# Reading a minibinder interface, substitution by substitution

A tryptophan, with its broad indole ring, was the landmark of this site on a ribonuclease A-domain-containing protein from Metatheria. It sat in a helix, near a loop carrying histidine, serine and several leucines.

Target sequence: MASVLKGTGPVLLILLPLWVFPGSSEDLAWQEFMKQHHLSLGLDFSQLSCDGLMGTMEFLKGKASHIFIYAIWSQIEDICYRDGLDRYENVRVWSKKPFKILTCELLKSGQGYRDIRSYSYIELHCGLNGFPVSLEDTKVKKKISN

Starting minibinder, 66 residues in three helices: MSDEERLADLYERAMSDDDALEASAIAIADIIARRFGLNPYEYNQAFFELYLFFREMRRRRLAAQQ

Structure prediction before any mutation:
Amino acid sequence: MASVLKGTGPVLLILLPLWVFPGSSEDLAWQEFMKQHHLSLGLDFSQLSCDGLMGTMEFLKGKASHIFIYAIWSQIEDICYRDGLDRYENVRVWSKKPFKILTCELLKSGQGYRDIRSYSYIELHCGLNGFPVSLEDTKVKKKISN
Amino acid sequence: MSDEERLADLYERAMSDDDALEASAIAIADIIARRFGLNPYEYNQAFFELYLFFREMRRRRLAAQQ
């Protein structure tokens, strides 16, 4: 709930009274992971900029590097799922397929970010309850022209 | 169809069909973004909140069926 209130735009304040989060602290951890890393497919991946994204999110201010994942939410969540059988718990897991990612690296001048778009495999830390909690590594399969 | 009718329809699709949950959140975020001029950050936050809301409401509906 607290993370919801800080980033909420004016329109979302109208919707907040309808929300109840039943989750534990572990639910909050993977929700925070998705808040920090997930980009909705409703966005136009080719038009997004690191300067816009990194500059408008308080939790990203001052970071030298950050990665956004452009995907269906469940595709990211399912990296911690072993083909729908059970969850990988407290281990690092590589995705089986590459994802469209936007890598933001602070320029040497300290003024702005370099936008690096790629198809990359991603390695997630699956937490104790089997949900993603941190992005650990990436392996570029193919760079995407800007 | 009015925006209210479209929103109600999208909500019911999200509640009834696992495959429609994310698509409904995107569609509603689109309506809100166009109407209120949301920038990309605000759009992504709208989607995030709608998706979590739909996920919780579906969980509650399924629990009530038991």

That tryptophan was target W73. All structures and effects of sequence changes described here were predicted by computation, not measured. Each variant was made from, and compared with, the best design so far, called the working design.

## 1. Y51N+R55D

In binder helix 3, Y51 lay against target W73, while R55 touched target W30 and formed a salt bridge with E77. The predicted affinity of Y51N+R55D came out far behind the starting design's.

N51 still reached the target's W73, but D55 had no steady partner and the binder shifted. Losing either the ring or the positive charge could have been responsible.

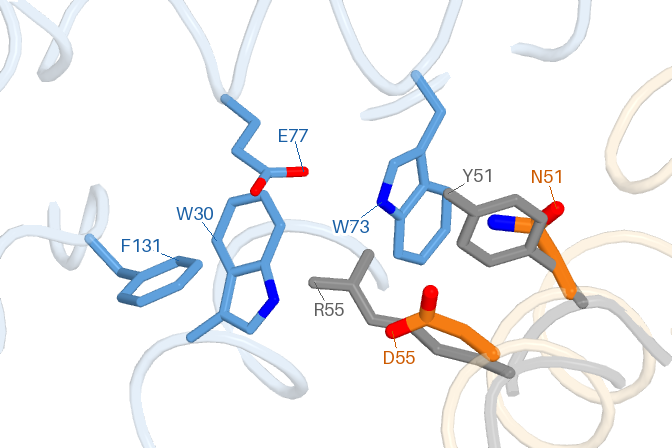
Y51N+R55D near target W30, W73 and E77, with old side chains gray, new ones orange and target residues blue. Each close-up shows one of several predicted models, with close polar atoms joined by dashes; the text follows the consensus of the predictions, so the two can differ.

## 2. I26F+F47Q

Binder I26, in helix 2, touched target L41; F47, in helix 3, met target H38, S40 and W73. I26F+F47Q was predicted to weaken binding greatly.

In an altered pose, F26 met target W73 instead of L41, and Q47 hydrogen-bonded to target S40 but left H38. The new bond apparently could not repay the disturbed nonpolar packing.

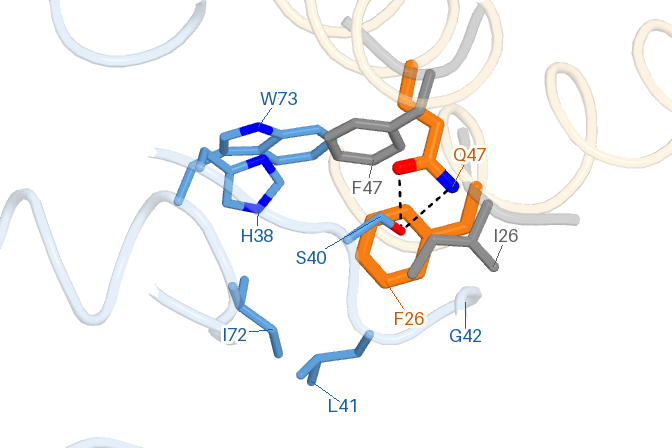
I26F+F47Q beside target H38, S40, L41 and W73.

## 3. E22D

Binder E22, in helix 2, touched target I72 and W73 and hydrogen-bonded to the W73 backbone. Following E22D, the binder was expected to hold the target much more tightly.

D22 kept only target I72, while binder I26 gained target G42. Aspartate carries the same charge on a shorter arm, which perhaps let helix 2 settle more comfortably despite the lost bond. This became the working design.

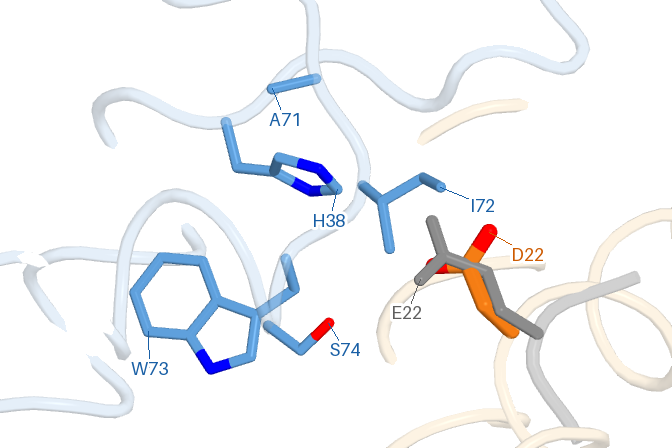
E22D beside target I72, W73 and S74.

## 4. Y41I+N44F

In helix 3, binder Y41 rested on target T56 and M57. Binder N44 hydrogen-bonded to the backbone of target H38 and S40 and touched L39 and L43. The computed effect of Y41I+N44F on affinity was strongly detrimental.

The variant could not be placed reliably. Phenylalanine cannot supply an amide's hydrogen bonds, a plausible cause, although the substitutions were not separated.

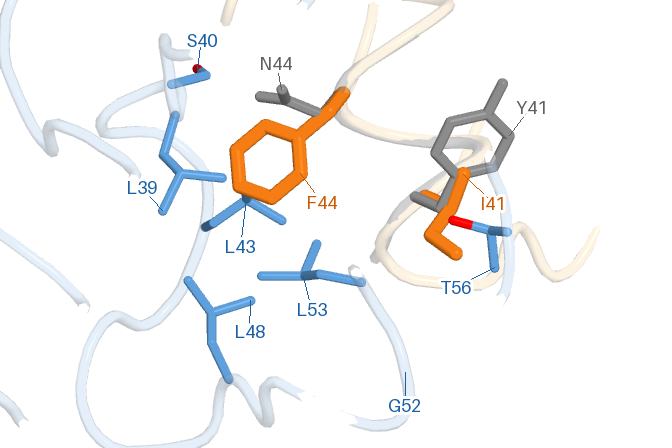
Y41I+N44F laid onto the earlier design's pose, with target L39, S40, L43 and T56.

## 5. N44Q

N44Q lengthened the binder side chain that bonded to the backbone of target H38 and S40. Modelling suggested that it severely hindered recognition of the target.

Q44 kept those bonds, but the binder moved, separating its P40 from target L48 and its M57 from target F21. The extra methylene probably preserved local bonding at the expense of the wider fit.

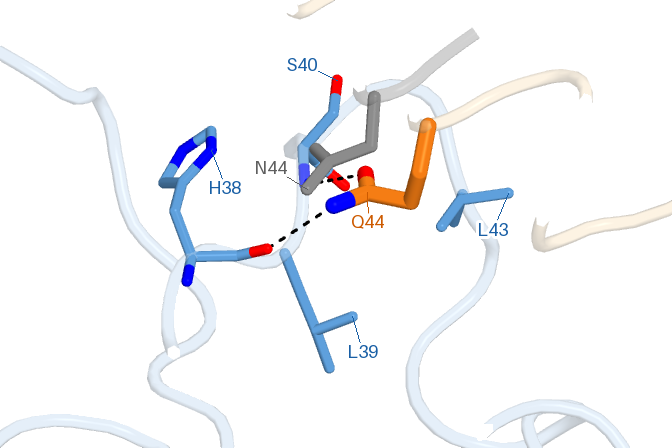
N44Q with target H38, L39, S40 and L43.

## 6. E4A+F47Y

Binder E4, in helix 1, grazed target P10, and binder F47 lay against target H38 and S40. When introduced into the working design, E4A+F47Y sharply impaired predicted binding.

A4 had no lasting contact. Y47 kept the ring's partners, but the pose changed and contacts with target L48 and P17 disappeared. Since E4 was peripheral, the added hydroxyl seemed the likelier cause, though it was not isolated.

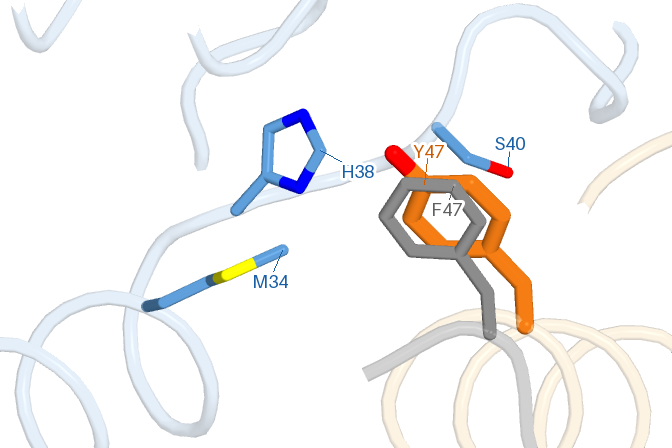
F47Y with target M34, H38 and S40.

## 7. Y51K

Binder Y51 now rested against target M34 and W73. The modelled affinity of Y51K fell far behind that of the working design.

No dependable pose emerged. A flexible, charged lysine was presumably a poor replacement for a flat ring beside methionine and tryptophan.

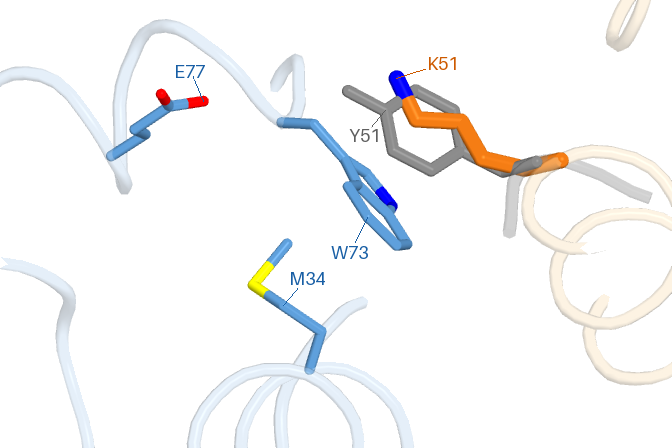
Y51K near target M34, W73 and E77.

## 8. P40V

Binder P40, at the start of helix 3, touched target L48. P40V weakened computed binding substantially.

V40 reached both L43 and L48 of the target, yet the binder shifted and its F53 lost target F21. Valine's branching close to the backbone may have fitted this helix end awkwardly.

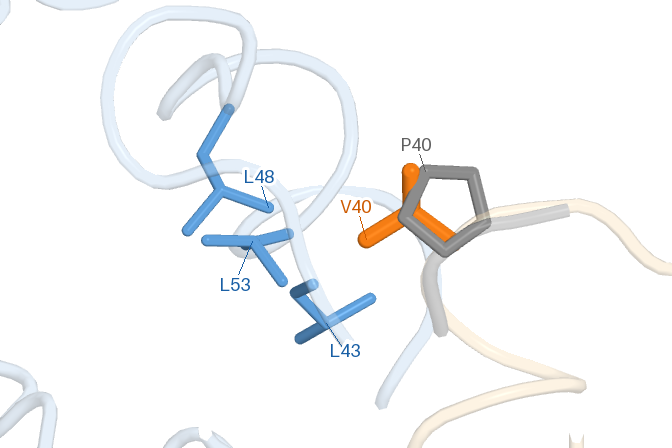
P40V among target L43, L48 and L53.

## 9. R55D

R55D alone reversed the charge of the binder residue that touched target W30 and paired with E77. The binder was expected to hold the target about as tightly as before.

D55 made no stable contact, and binder F53 lost target F21. The salt bridge thus appeared dispensable, pointing to Y51N as the likely liability in variant 1. The working design kept R55.

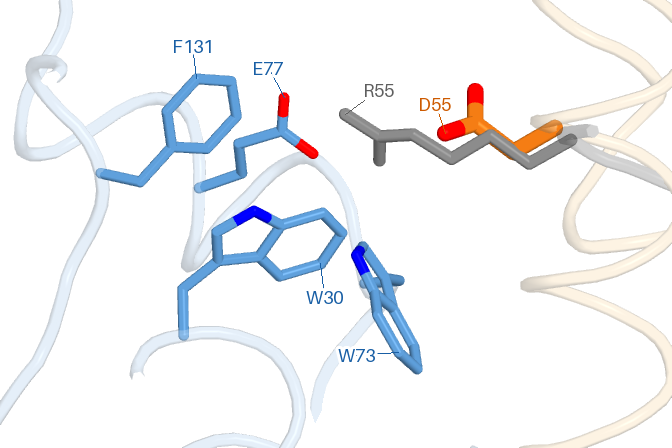
R55D near target W30, W73 and E77.

## 10. S24L+F36Y

In binder helix 2, S24 had no regular target partner and F36 touched target V11. The predicted effect of S24L+F36Y on affinity was beneficial.

L24 still made no steady contact, while Y36 moved to target I14. As the pose adjusted, binder D18 gained target S74 and binder F53 lost target P17. Leucine may have stabilized the helix, or tyrosine may have seated it better. Both were carried into the working design.

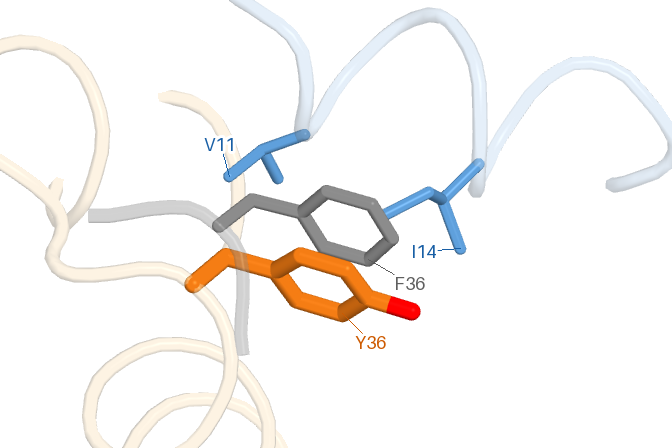
F36Y beside target V11 and I14.

## 11. P40D+L50M

In helix 3, binder P40 touched target L48, and L50 brushed target L15. Introduced together, P40D+L50M had essentially no effect on predicted binding and were not kept.

D40 met target L43 and L48, while M50 had no consistent partner. Aspartate often suits the first turn of a helix, which might explain the contrast with valine.

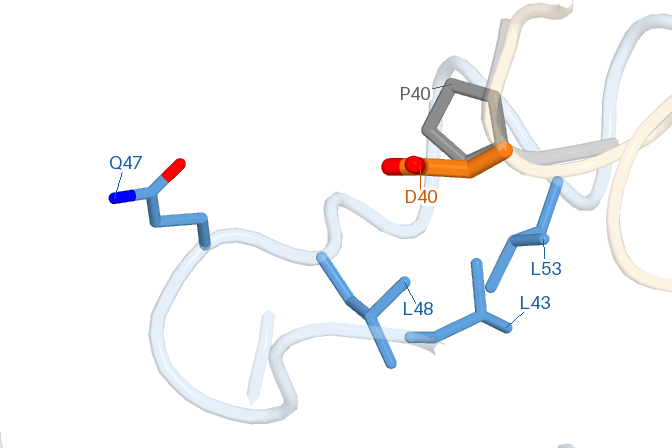
P40D among target L43, Q47, L48 and L53.

## 12. S16T

Binder S16, in helix 1, had no sustained contact with the target. The computed affinity of S16T came out about even with the working design's.

T16 likewise stayed clear of the target, so its extra methyl probably had little to act on. Serine remained.

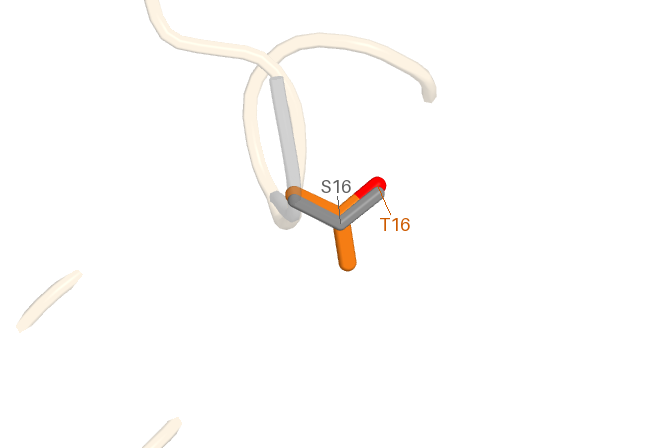
S16T, with no target residue close enough to draw.

## 13. N44Q+F47N

Binder N44 and F47 both engaged target H38 and S40, through backbone hydrogen bonds and ring packing respectively. N44Q+F47N greatly weakened modelled binding.

Q44 retained its bonds, and N47 bonded to target S40 and touched W73. Elsewhere, contacts with the target tryptophans grew, but binder I26 lost target G42 and binder Y51 lost target M34. N44Q had already been costly alone, leaving the share of F47N uncertain.

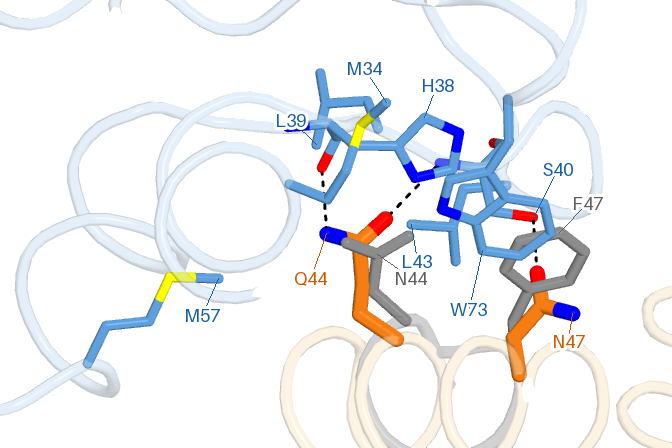
N44Q+F47N with target M34, H38, S40 and W73.

## 14. D19L

Binder D19, early in helix 2, only skimmed target I72 and S74. After D19L, binding was expected to be about as tight as before.

L19 settled against target I72, but this nonpolar contact was perhaps too peripheral to matter. The working design was unchanged.

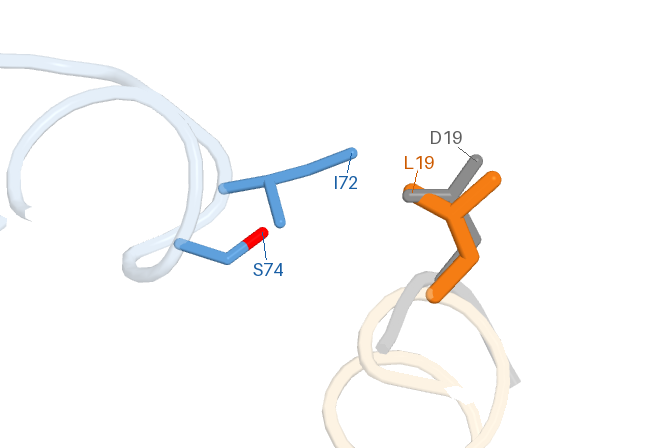
D19L beside target I72 and S74.

## 15. P40M

P40M put a long, flexible side chain where the binder's proline touched target L48. No appreciable effect on affinity was predicted, and proline stayed.

M40 reached target L48, S49 and L53, so broader contact did not guarantee a gain. Like aspartate, methionine lacks valine's early branch, a possible reason for its tolerance, though valine was tested in an earlier working design.

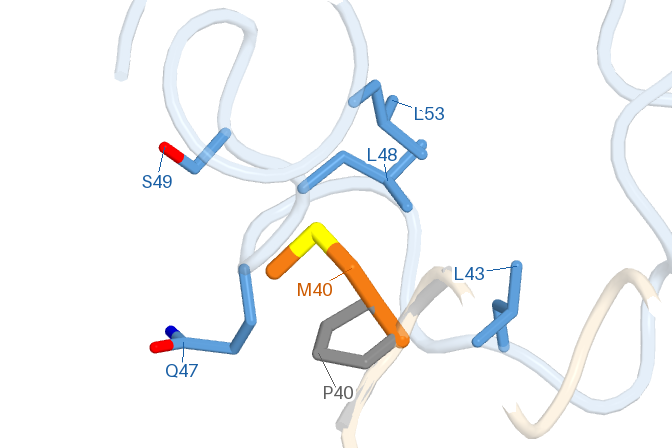
P40M among target L48, S49 and L53.

## 16. F47Q

F47Q, this time alone, replaced the binder ring lying against target H38 and S40. The calculations suggested that it badly hindered recognition.

The binder's placement became too uncertain to assign contacts. Together with the earlier variants at this position, the result implied that this part of the target loop preferred a plain, nonpolar ring.

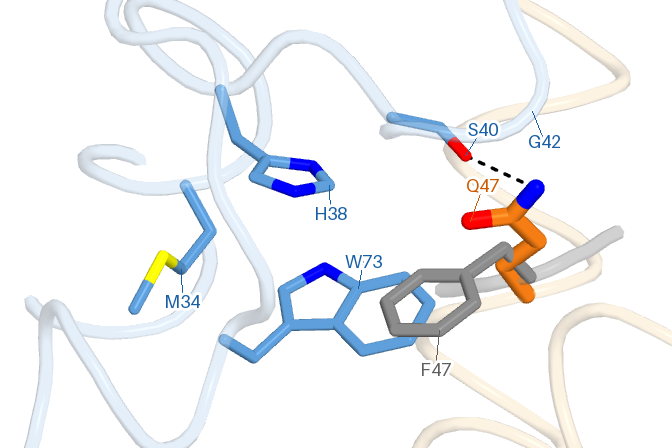
F47Q near target M34, H38, S40 and W73.

## 17. Y41L+R60M

Binder Y41 leaned on target T56 and M57, whereas R60, late in helix 3, had no steady target partner. Introducing Y41L+R60M left predicted binding about the same, and neither was retained.

L41 kept the same partners and M60 found none. Nonpolar bulk seemed sufficient at binder position 41, even without a ring.

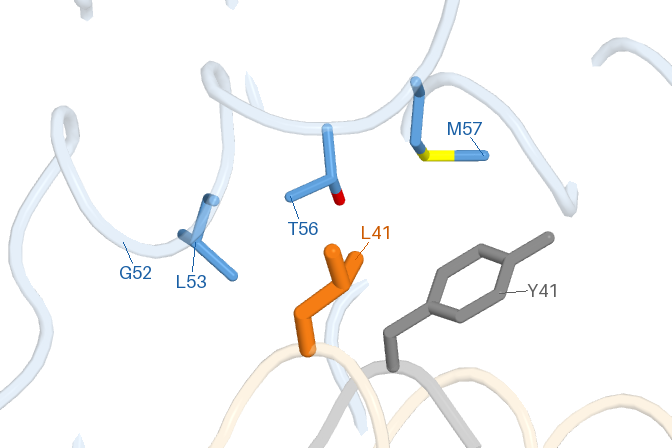
Y41L with target G52, L53, T56 and M57.

## 18. Y41V

Y41V placed a still smaller residue where the binder's tyrosine met target T56 and M57. Its predicted affinity came out roughly level with the working design's, which kept tyrosine.

V41 touched target L53 and M57, suggesting an accommodating patch. Tolerance of both leucine and valine made N44F the likelier source of the loss in variant 4.

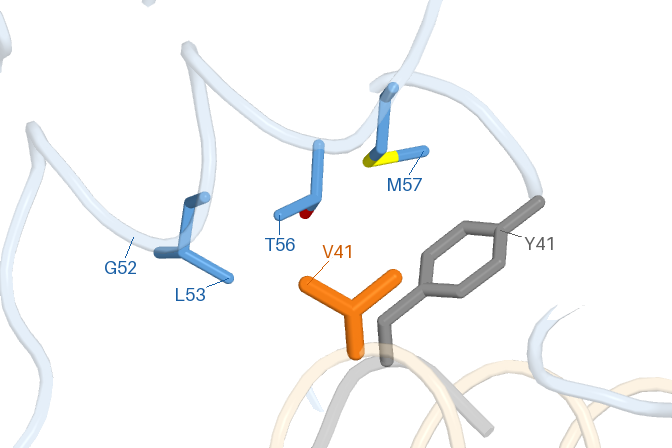
Y41V with target G52, L53, T56 and M57.

## What this target wants from a binder

The best design overall carried E22D+S24L+F36Y. It had a confidently modelled interface and ranked far above the start in predicted binding.

Final sequence: MSDEERLADLYERAMSDDDALDALAIAIADIIARRYGLNPYEYNQAFFELYLFFREMRRRRLAAQQ

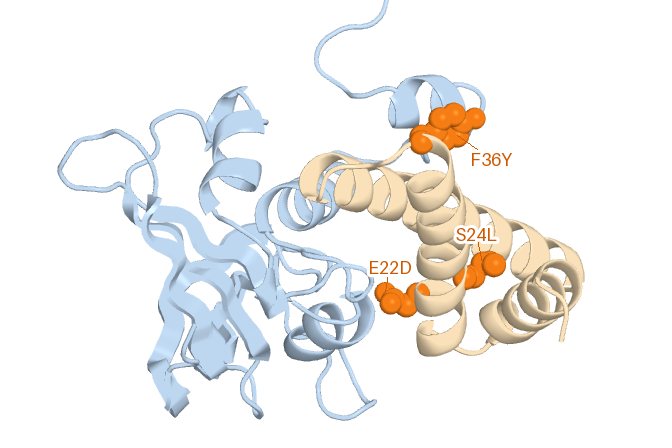
The final complex, with the target pale blue, the binder pale orange and side chains differing from the start as orange spheres.

The predictions favored an interface centered on binder helix 3: asparagine at 44 to bond with the backbone of target H38 and S40, phenylalanine at 47 against the same loop, and tyrosine's ring at 51 against target M34 and W73. In helix 2, they preferred the shorter aspartate at 22, beside target I72, and the combination of binder L24 and Y36.

Binder position 41 accepted smaller nonpolar residues, and the salt bridge from binder R55 appeared optional. The substitutions tried at binder positions 16, 19, 50 and 60 made little difference. The predictions argued against longer or bulkier residues at 44, added polarity at 47, losing the ring at 51, and valine at 40. Side chains that suited the overall fit generally fared better than those that merely added contacts.